The target was an MBL fold metallo-hydrolase from Aeromonas.

Target sequence: MPVNIRVLKAFHGDCIFITVESETVTERILIDGGPAATFGVSPQGELRALLNELEAEGKQIDLVILTHVDDDHIGGLIKAFEVKDGLTKLARKIMFNSGRLIHEYFKVQVDPKKEILGNFTQSKNTSINQGNTLERLLKDLGIWHESVIKQGDKHTLKGCELIFLTPDESELKKLLTTWEKGQPSPFTSASKTDWKKSYKEP

Starting minibinder sequence: MSDRETVTFTLTDPDAAAVDDADDLAGPRPDPDDRPRIRQLAPDRPAMRLRRPDGGVGVLLRTLDGERVVIESDR

Computed backbone of the complex, before any changes:
Amino acid sequence: MPVNIRVLKAFHGDCIFITVESETVTERILIDGGPAATFGVSPQGELRALLNELEAEGKQIDLVILTHVDDDHIGGLIKAFEVKDGLTKLARKIMFNSGRLIHEYFKVQVDPKKEILGNFTQSKNTSINQGNTLERLLKDLGIWHESVIKQGDKHTLKGCELIFLTPDESELKKLLTTWEKGQPSPFTSASKTDWKKSYKEP
Amino acid sequence: MSDRETVTFTLTDPDAAAVDDADDLAGPRPDPDDRPRIRQLAPDRPAMRLRRPDGGVGVLLRTLDGERVVIESDR
């Protein structure tokens, strides 16, 4: 059963397009979107060219996966969801661990009075702002898998199965800590001098 | 220098030989600085050693024929 993998030009990031051909169906998976230039407005990036090709052929993407919110992975997806008739029409499902989803996953272990970190547009952390932007773009589209994706989870398509190997709960907790630090905090300046010692603990 | 060319490869034929961990990457050689790692796993090899210290999502794709491809980024 042919698996075709196109690693698109994504500068310092990743943009991976996978086609799985079975006897009865062809299924398409997009993993990450590189920085914004991977979609491209002027000049056209390879992600935009791919989406134009799929649209012209009447084809869709069965699953979009964002692996993490760093600019060089999320930026092209944000641009592709911002345009009319882009990924909003071509994608059937997207999986994305937003800060809100991670926070809700640990809500038993987190002070219930804390606000959802990923919703604040005032953060100076670019990855937090872009995660908030993507979550806003996905709201009400009906294609977002609004559950945390973690080690051991599976997603079944007609011609293949995806098994998630990462993140585990320890890695999700690190992400939660990063999102919490991205909020305005009275201790941010004082904490910077000690974070290196804490970070090196096994 | 920061621009990578598109790399395309096809995993064909369910009878393809099993691939070892370190030396058996399928497909064209990517730019070593900027490419995700794409590994074809032997049917009996566990994929449990994949870790992304940044908490990113890593995934194993398995076809109906039992082809197994791990997709991970080093960054």
């Amino acid at each position: 059963m042919p698996v075709n993998i196109r690693v698109l030009k994504a500068f310092h990031g990743d943009c991976i397009f996978i086609t799985v051909e079975s006897e009865t169906v062809t299924e398409r998976i997009l993993i990450d979107g590189g920085p914004a230039a991977t979609f491209g407005v002027s000049p056209q990036g390879e992600l935009r060219a791919l989406l134009n090709e799929l649209e012209a052929e009447g084809k869709q993407i069965d699953l979009v996966i964002l692996t993490h919110v760093d600019d060089d992975h999320i930026g092209g997806l944000i641009k592709a969801f911002e345009v009319k008739d882009g990924l909003t029409k071509l994608a059937r499902k997207i999986m994305f661990n937003s800060g809100r989803l991670i926070h809700e996953y640990f809500k038993v272990q987190v002070d219930p009075k804390k606000e959802i970190l990923g919703n604040f547009t005032q953060s100076k952390n670019t990855s937090i702002n872009q995660g908030n932007t993507l979550e806003r773009l996905l709201k009400d589209l009906g294609i977002w898998h609004e559950s945390v994706i973690k080690q051991g989870d599976k997603h079944t398509l007609k011609g293949c199965e995806l098994i998630f190997l990462t993140p585990d709960e320890s890695e999700l907790k690190k992400l939660l800590t990063t999102w919490e630090k991205g909020q305005p905090s009275p201790f941010t300046s004082a904490s910077k001098t000690d974070w290196k010692k804490s970070y090196k603990e096994p | 220098m920061s621009d990578r060319e598109t790399v395309t490869f096809t995993l064909t034929d369910p009878d393809a030989a099993a691939v070892d961990d370190a030396d058996d990457l399928a497909g064209p050689r990517p730019d070593p600085d900027d490419r995700p790692r794409i590994r074809q796993l032997a049917p009996d090899r566990p994929a449990m050693r994949l870790r992304r210290p940044d908490g990113g999502v890593g995934v194993l794709l398995r076809t109906l024929d039992g082809e197994r491809v791990v997709i991970e980024s080093d960054r």

Every structure below, and every gain or loss, was estimated by computation and not measured.

## Variant 1: T8, D34 and G56

T8->H + D34->H + G56->Q underperformed the starting design, the first incumbent, in silico. Binder T8 and D34 had made no stable contact with the target, whereas G56, in the loop before strand 3, had formed a backbone hydrogen bond to target T166. The variant could not be placed reliably on the target. Losing the glycine was a plausible cause, though the three changes were not separated.

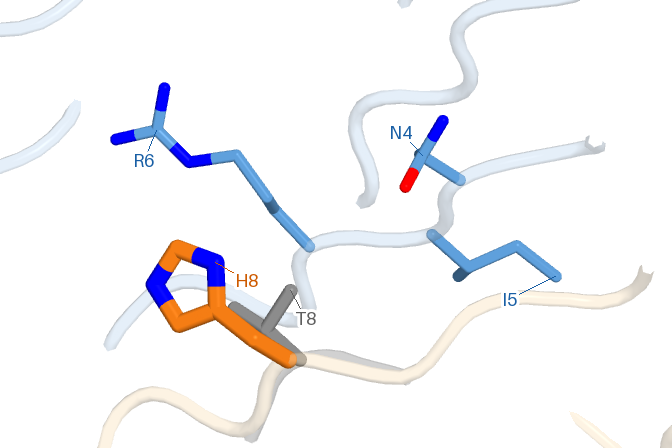
T8->H near target N4, I5 and R6, with the old side chain gray, the new one orange and target residues blue. The close-ups each come from a single predicted structure, whose polar contacts are dashed; the text counts only contacts that most of the models share.

## Variant 2: V57, G58 and T63

V57->S + G58->M + T63->Q underperformed by a wide margin, leaving no dependable model of the complex. Binder V57 had rested against target T67 and F164, G58 had paired its backbone with target L165 and T166, and T63 had touched target M1. Serine offers less nonpolar surface than valine, and methionine needs far more room than glycine, so either could have disturbed this close backbone approach.

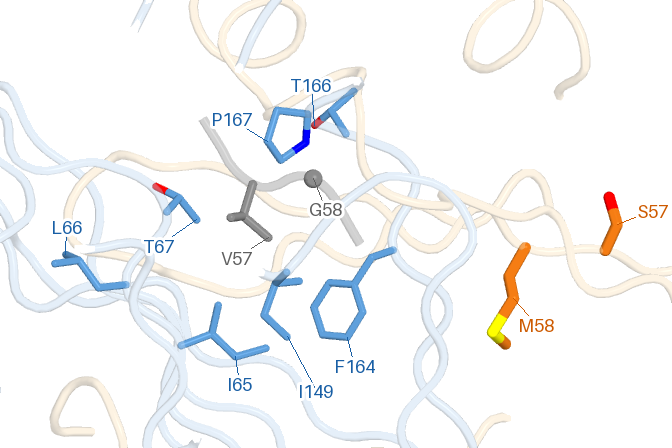
V57->S + G58->M laid onto the incumbent's pose, near target T67, F164 and T166.

## Variant 3: T6, T10 and V57

With T6->Q + T10->L + V57->Q, the design underperformed heavily in silico, and its binding mode was uncertain. Of these binder residues, only V57 had engaged the target steadily. As in variant 2, a polar side chain replaced the valine beside target F164, suggesting a need for hydrophobic character there, although neither variant changed V57 alone.

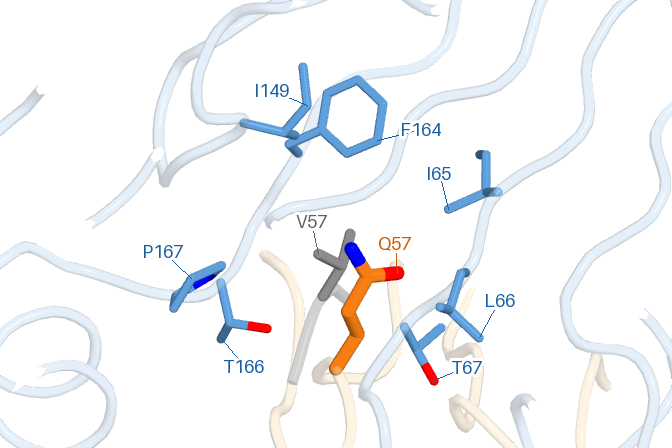
V57->Q superimposed on the incumbent's pose, among target I65, T67, I149 and F164.

## Variant 4: G56

G56->F alone underperformed the incumbent by a large margin. The glycine had hydrogen-bonded through its backbone to target T166, and with phenylalanine no convincing complex emerged. Glycine fits tight spaces and adopts backbone angles that other residues resist. Either property could explain both this result and the milder setback of the variant containing Q56.

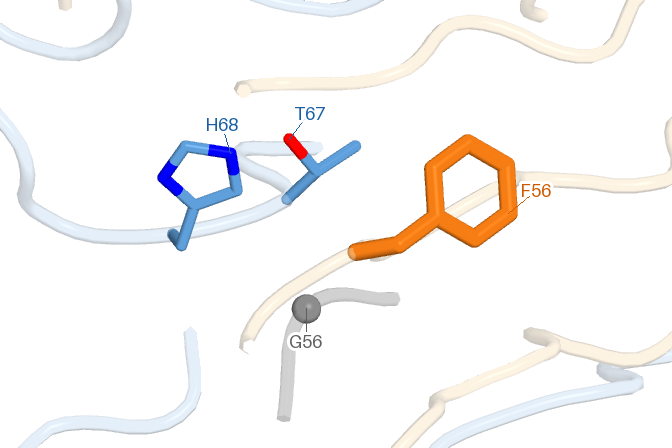
G56->F laid onto the incumbent's pose, beside target T67 and H68.

## Variant 5: R62

R62->K underperformed in silico. On binder strand 3, arginine had held target E161 through both backbone pairing and a salt bridge. Lysine kept the positive charge, but the binder adopted a different pose in which K62 had no lasting target contact. Arginine's longer reach and broader hydrogen-bonding group may have mattered as well as its charge.

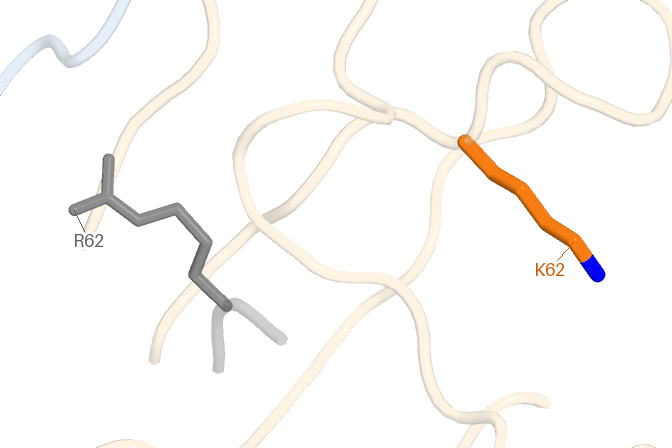
R62->K with the old binder laid onto the new pose, where no target residue was near enough to draw.

## Variant 6: P53

The loop change P53->I underperformed the incumbent. Binder P53 had only grazed target E171 and K174, so its contacts did little to explain why the variant lacked a reliable pose. Proline restricts the backbone, and it may have helped shape the loop leading into binder G56 and V57.

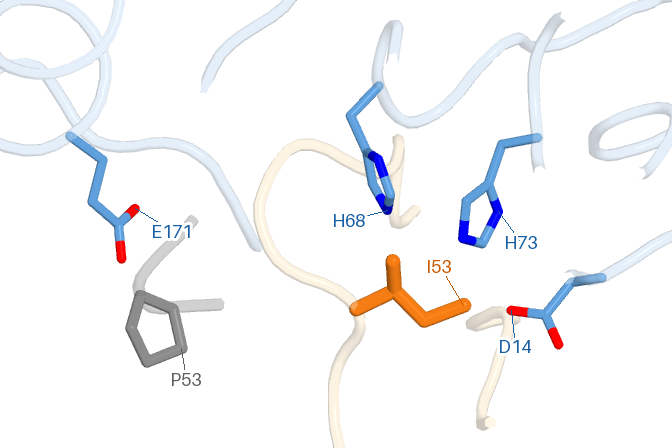
P53->I overlaid on the incumbent's pose, with target D14, H68, H73 and E171.

## Variant 7: L60

L60->W underperformed severely in silico. The leucine on binder strand 3 had paired its backbone with target I163 while its side chain lay against I163 and L165. No trustworthy placement was found with tryptophan. Both residues are hydrophobic, so the likely problem was fitting a large, rigid indole where leucine had sat.

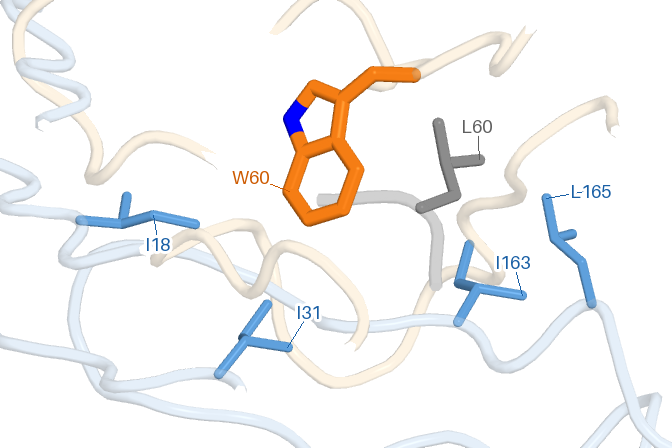
L60->W laid onto the incumbent's pose, among target I18, I31, I163 and L165.

## Variant 8: P28, R29 and D74

P28->A + R29->Y + D74->K outperformed the starting design in silico and became the incumbent. None of the original residues had held a steady target contact, and A28, in the binder's helix, still had none. Binder Y29 now leaned on target V7. K74 formed a salt bridge and a backbone hydrogen bond with target D14, and hydrogen-bonded to the backbone of target H12 and G13.

Elsewhere, binder L25 reached target V7 and binder S73 bonded to target T67, while binder L64 lost its backbone bond to target G159. Reversing a negative charge near an aspartate made chemical sense, but the gain belonged to the three changes together.

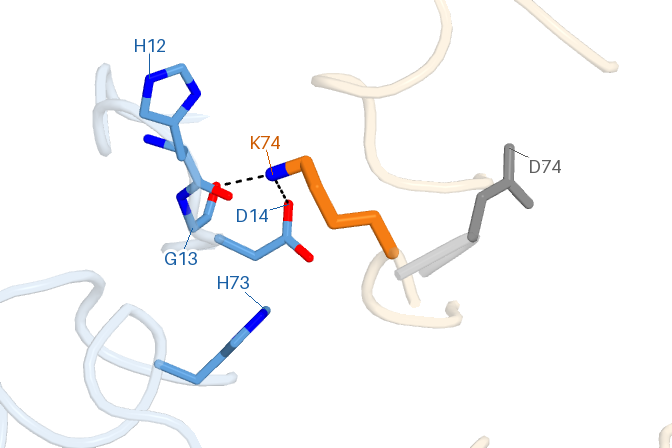
D74->K beside target H12, G13, D14 and H73.

## Variant 9: F9, L11 and L60

F9->Y + L11->P + L60->I underperformed the new incumbent. On binder strand 1, F9 and L11 had paired their backbones with target I5 and V3, respectively. Both pairings disappeared, although Y9 still touched I5. Proline has no amide hydrogen to donate and probably disrupted the strand. Binder I60 kept the backbone bond to target I163 and the contact with L165, but no longer nestled against I163.

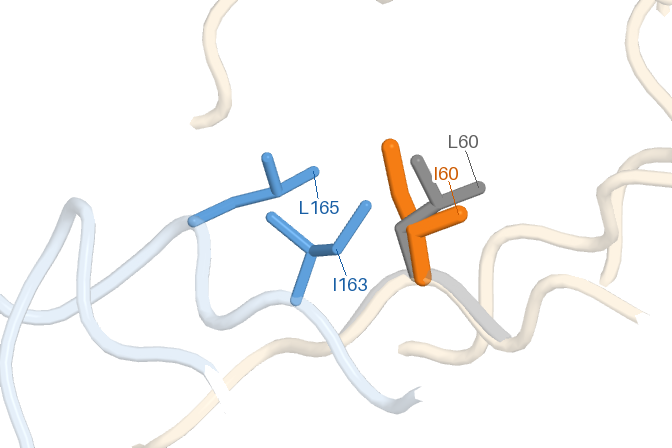
L60->I next to target I163 and L165.

## Variant 10: D54

D54->S outperformed the incumbent in silico and was carried forward. The aspartate in this binder loop had only brushed target H68 and L175. Serine hydrogen-bonded to H68 and, through a backbone bond, to target E171. A small, neutral residue was probably easier to accommodate near that glutamate.

Binder A47 also gained backbone pairing with target Y199, and binder M1 and R4 met target H12 and F11. In exchange, binder L50 lost target L165, and binder R52 lost target T166 and E171.

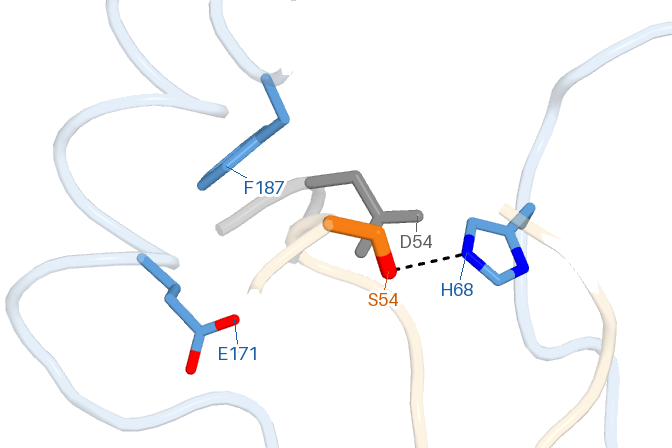
D54->S with target H68, E171 and F187.

## Variant 11: L50, L64 and S73

In silico, L50->W + L64->R + S73->P underperformed. Binder W50 settled against target W195, which leucine had scarcely reached, and R64 traded contact with target M1 for hydrogen bonds to the backbone of L157, K158 and G159. Binder P73 stayed against target D14 and T67 but lacked serine's hydrogen bonds to D32 and T67, and neighbouring K74 lost its salt bridge. Those polar losses may have outweighed the additions.

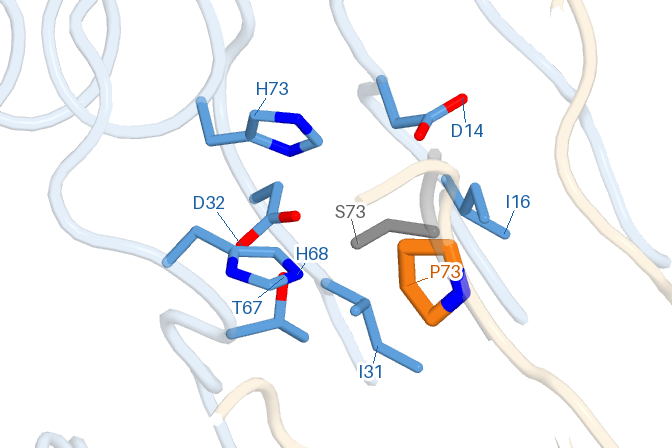
S73->P among target D14, D32, T67 and H68.

## Variant 12: T10

T10->W, on binder strand 1, underperformed the incumbent. Threonine had touched target P2 and hydrogen-bonded to target N4, while tryptophan touched both without the bond. Contacts shifted elsewhere too: binder L11 gained target V3 and I5, and binder R49 and P53 lost target W195. The position seemed to favor a small polar residue, though the distant shifts could also have contributed.

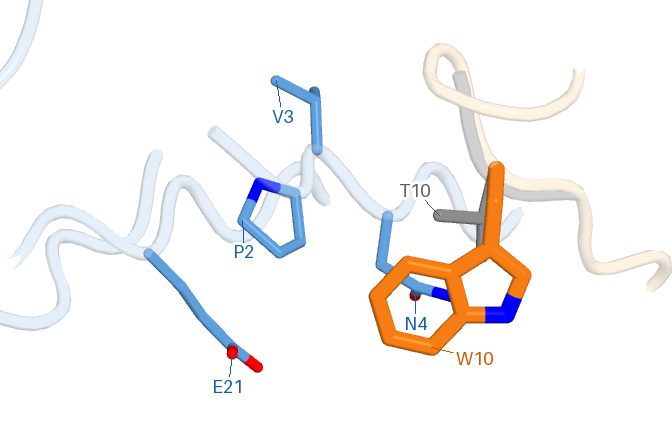
T10->W near target P2, V3, N4 and E21.

## Variant 13: R68

R68->N greatly underperformed in silico. From binder strand 4, arginine had formed a salt bridge with target E201, whereas the shorter, neutral asparagine found no stable partner. Binder E5 also ended up near target E46, an unfavorable meeting of like charges. The result suggested that a long, positive side chain was important here.

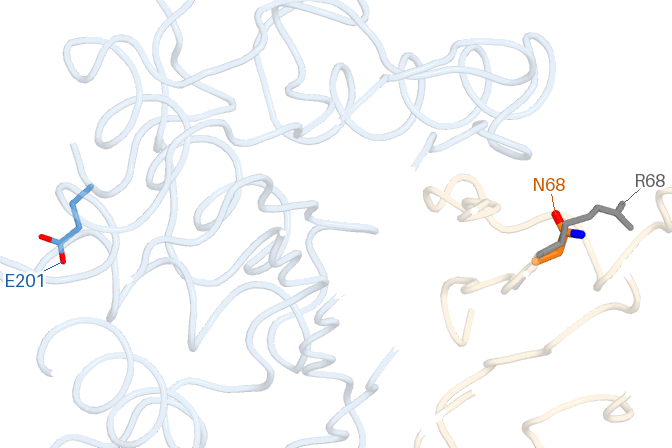
R68->N and target E201.

## Variant 14: E67

E67->Q outperformed the incumbent in silico and replaced it. The glutamate on binder strand 4 had made only glancing contact with target M1, P2 and V3. Glutamine hydrogen-bonded to the backbone of M1. Its amide is similar in size to the carboxylate but can donate a hydrogen bond, which probably accounted for the gain.

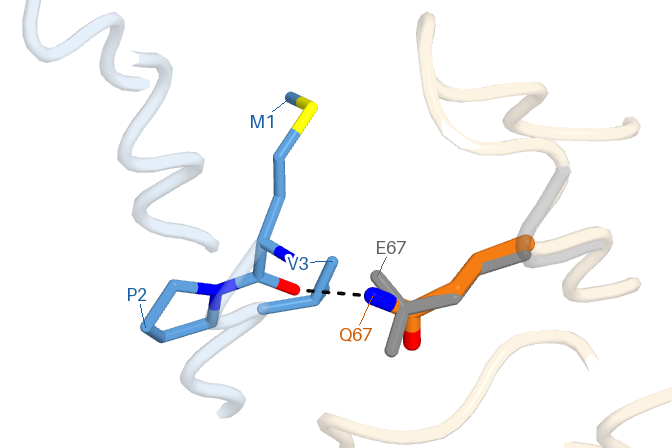
E67->Q beside target M1, P2 and V3.

## Variant 15: D24, L50 and L60

The combination D24->Y + L50->Y + L60->F underperformed. Binder position 24 had no steady target contact before or after. In the incumbent, L50 had paired its backbone with target W195 and touched K196, but Y50 lay against target D194 instead. Binder F60 retained target I163 and L165 while losing E201. Binder R49 also lost its backbone pairing with target K197, so a disturbed loop was one possible explanation.

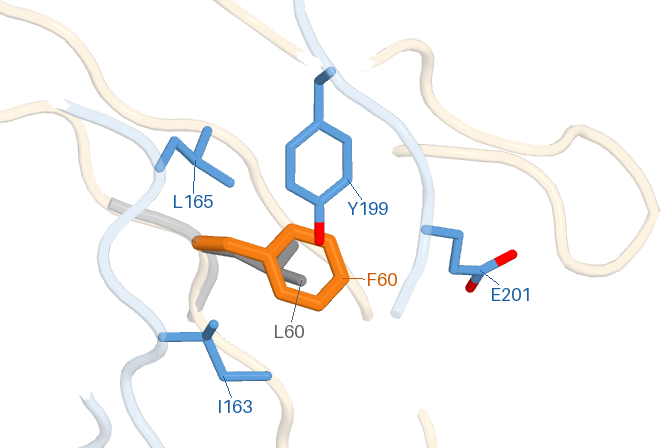
L60->F among target I163, L165, Y199 and E201.

## Variant 16: L50

On its own, L50->K underperformed in silico. Lysine formed a salt bridge with target D194 but gave up leucine's backbone bond to target W195 and its contact with K196. Binder S54 also lost its hydrogen bond to target H68. As with tyrosine, engaging D194 came with the loss of backbone pairing, and the new charge pair apparently did not compensate.

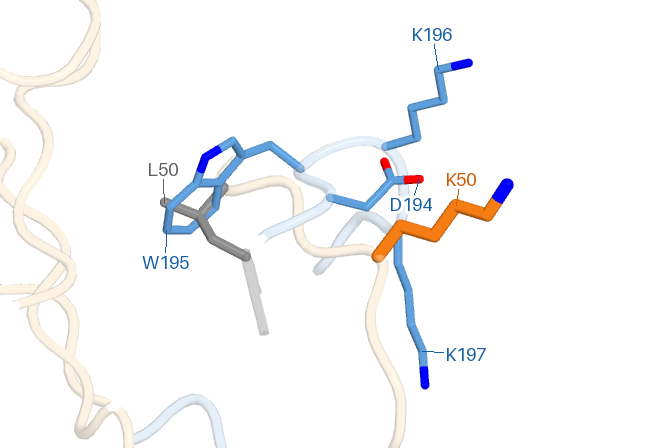
L50->K near target D194, W195, K196 and K197, with the old binder laid onto the new pose.

## Variant 17: T6, V7 and P46

T6->S + V7->L + P46->T underperformed the incumbent by a long way. Binder S6 still touched target L8 but lost threonine's contact and hydrogen bond with target E46. Binder L7 preserved the backbone pairing with target V7. Binder P46 had rested on target S198, while T46 had no consistent partner, and adjacent A47 lost its backbone bond to target Y199. Either region could have driven the decline.

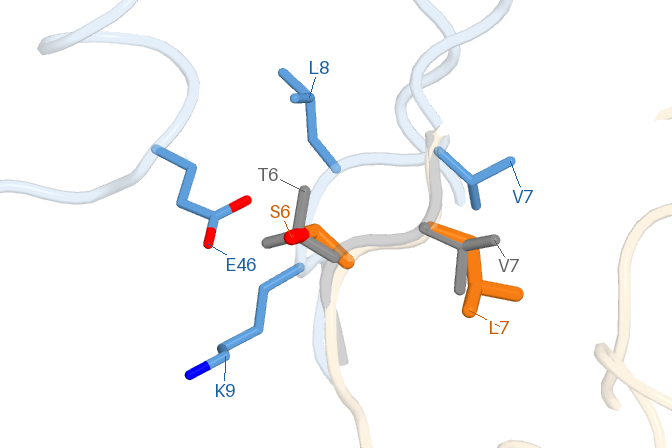
T6->S + V7->L alongside target V7, L8, K9 and E46.

## Variant 18: A47

A47->G underperformed in silico. The alanine in this binder loop had contacted target L165 and paired its backbone with target Y199, whereas glycine only skimmed Y199 and K200. Removing the methyl group probably both took away a small hydrophobic contact and made the loop more flexible.

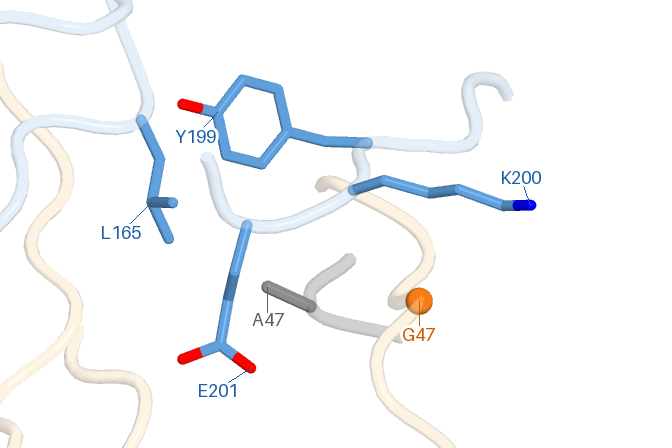
A47->G with target L165, Y199, K200 and E201.

## The best design and its interface

Variant 14 was the best overall, carrying P28->A + R29->Y + D54->S + E67->Q + D74->K. It far outperformed the starting design in silico and had a confidently predicted interface.

Final sequence: MSDRETVTFTLTDPDAAAVDDADDLAGAYPDPDDRPRIRQLAPDRPAMRLRRPSGGVGVLLRTLDGQRVVIESKR

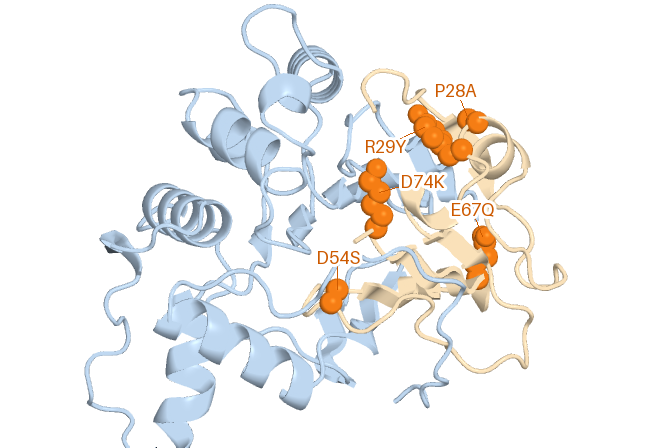
The final complex, with the target pale blue, the binder pale orange and side chains that differ from the start shown as orange spheres.

The predictions favored a binder built around backbone pairing. Binder V7, F9 and L11 paired with target V7, I5 and V3, binder strand 3 ran along target E161 to T166, and binder A47, R49 and L50 paired with target Y199, K197 and W195. Around these segments, the preferred binder residues were glycine at 56, proline at 53, alanine at 47 and leucine at 50 and 60. Valine at 57 and glycine at 58 also looked valuable, although that evidence came only from combined changes.

Among polar side chains, the models favored binder arginines at 62 and 68 facing target E161 and E201, and neutral hydrogen-bonding residues at binder T10, S54 and Q67. With less direct support, they also favored serine at 73 near target D32 and T67, and lysine at 74 near target H12 to D14.

The predictions argued against bulky replacements for binder G56 or L60, proline within a paired strand, and shorter substitutes for those arginines. They also disfavored adding an aromatic contact or a salt bridge at the expense of existing hydrogen bonds.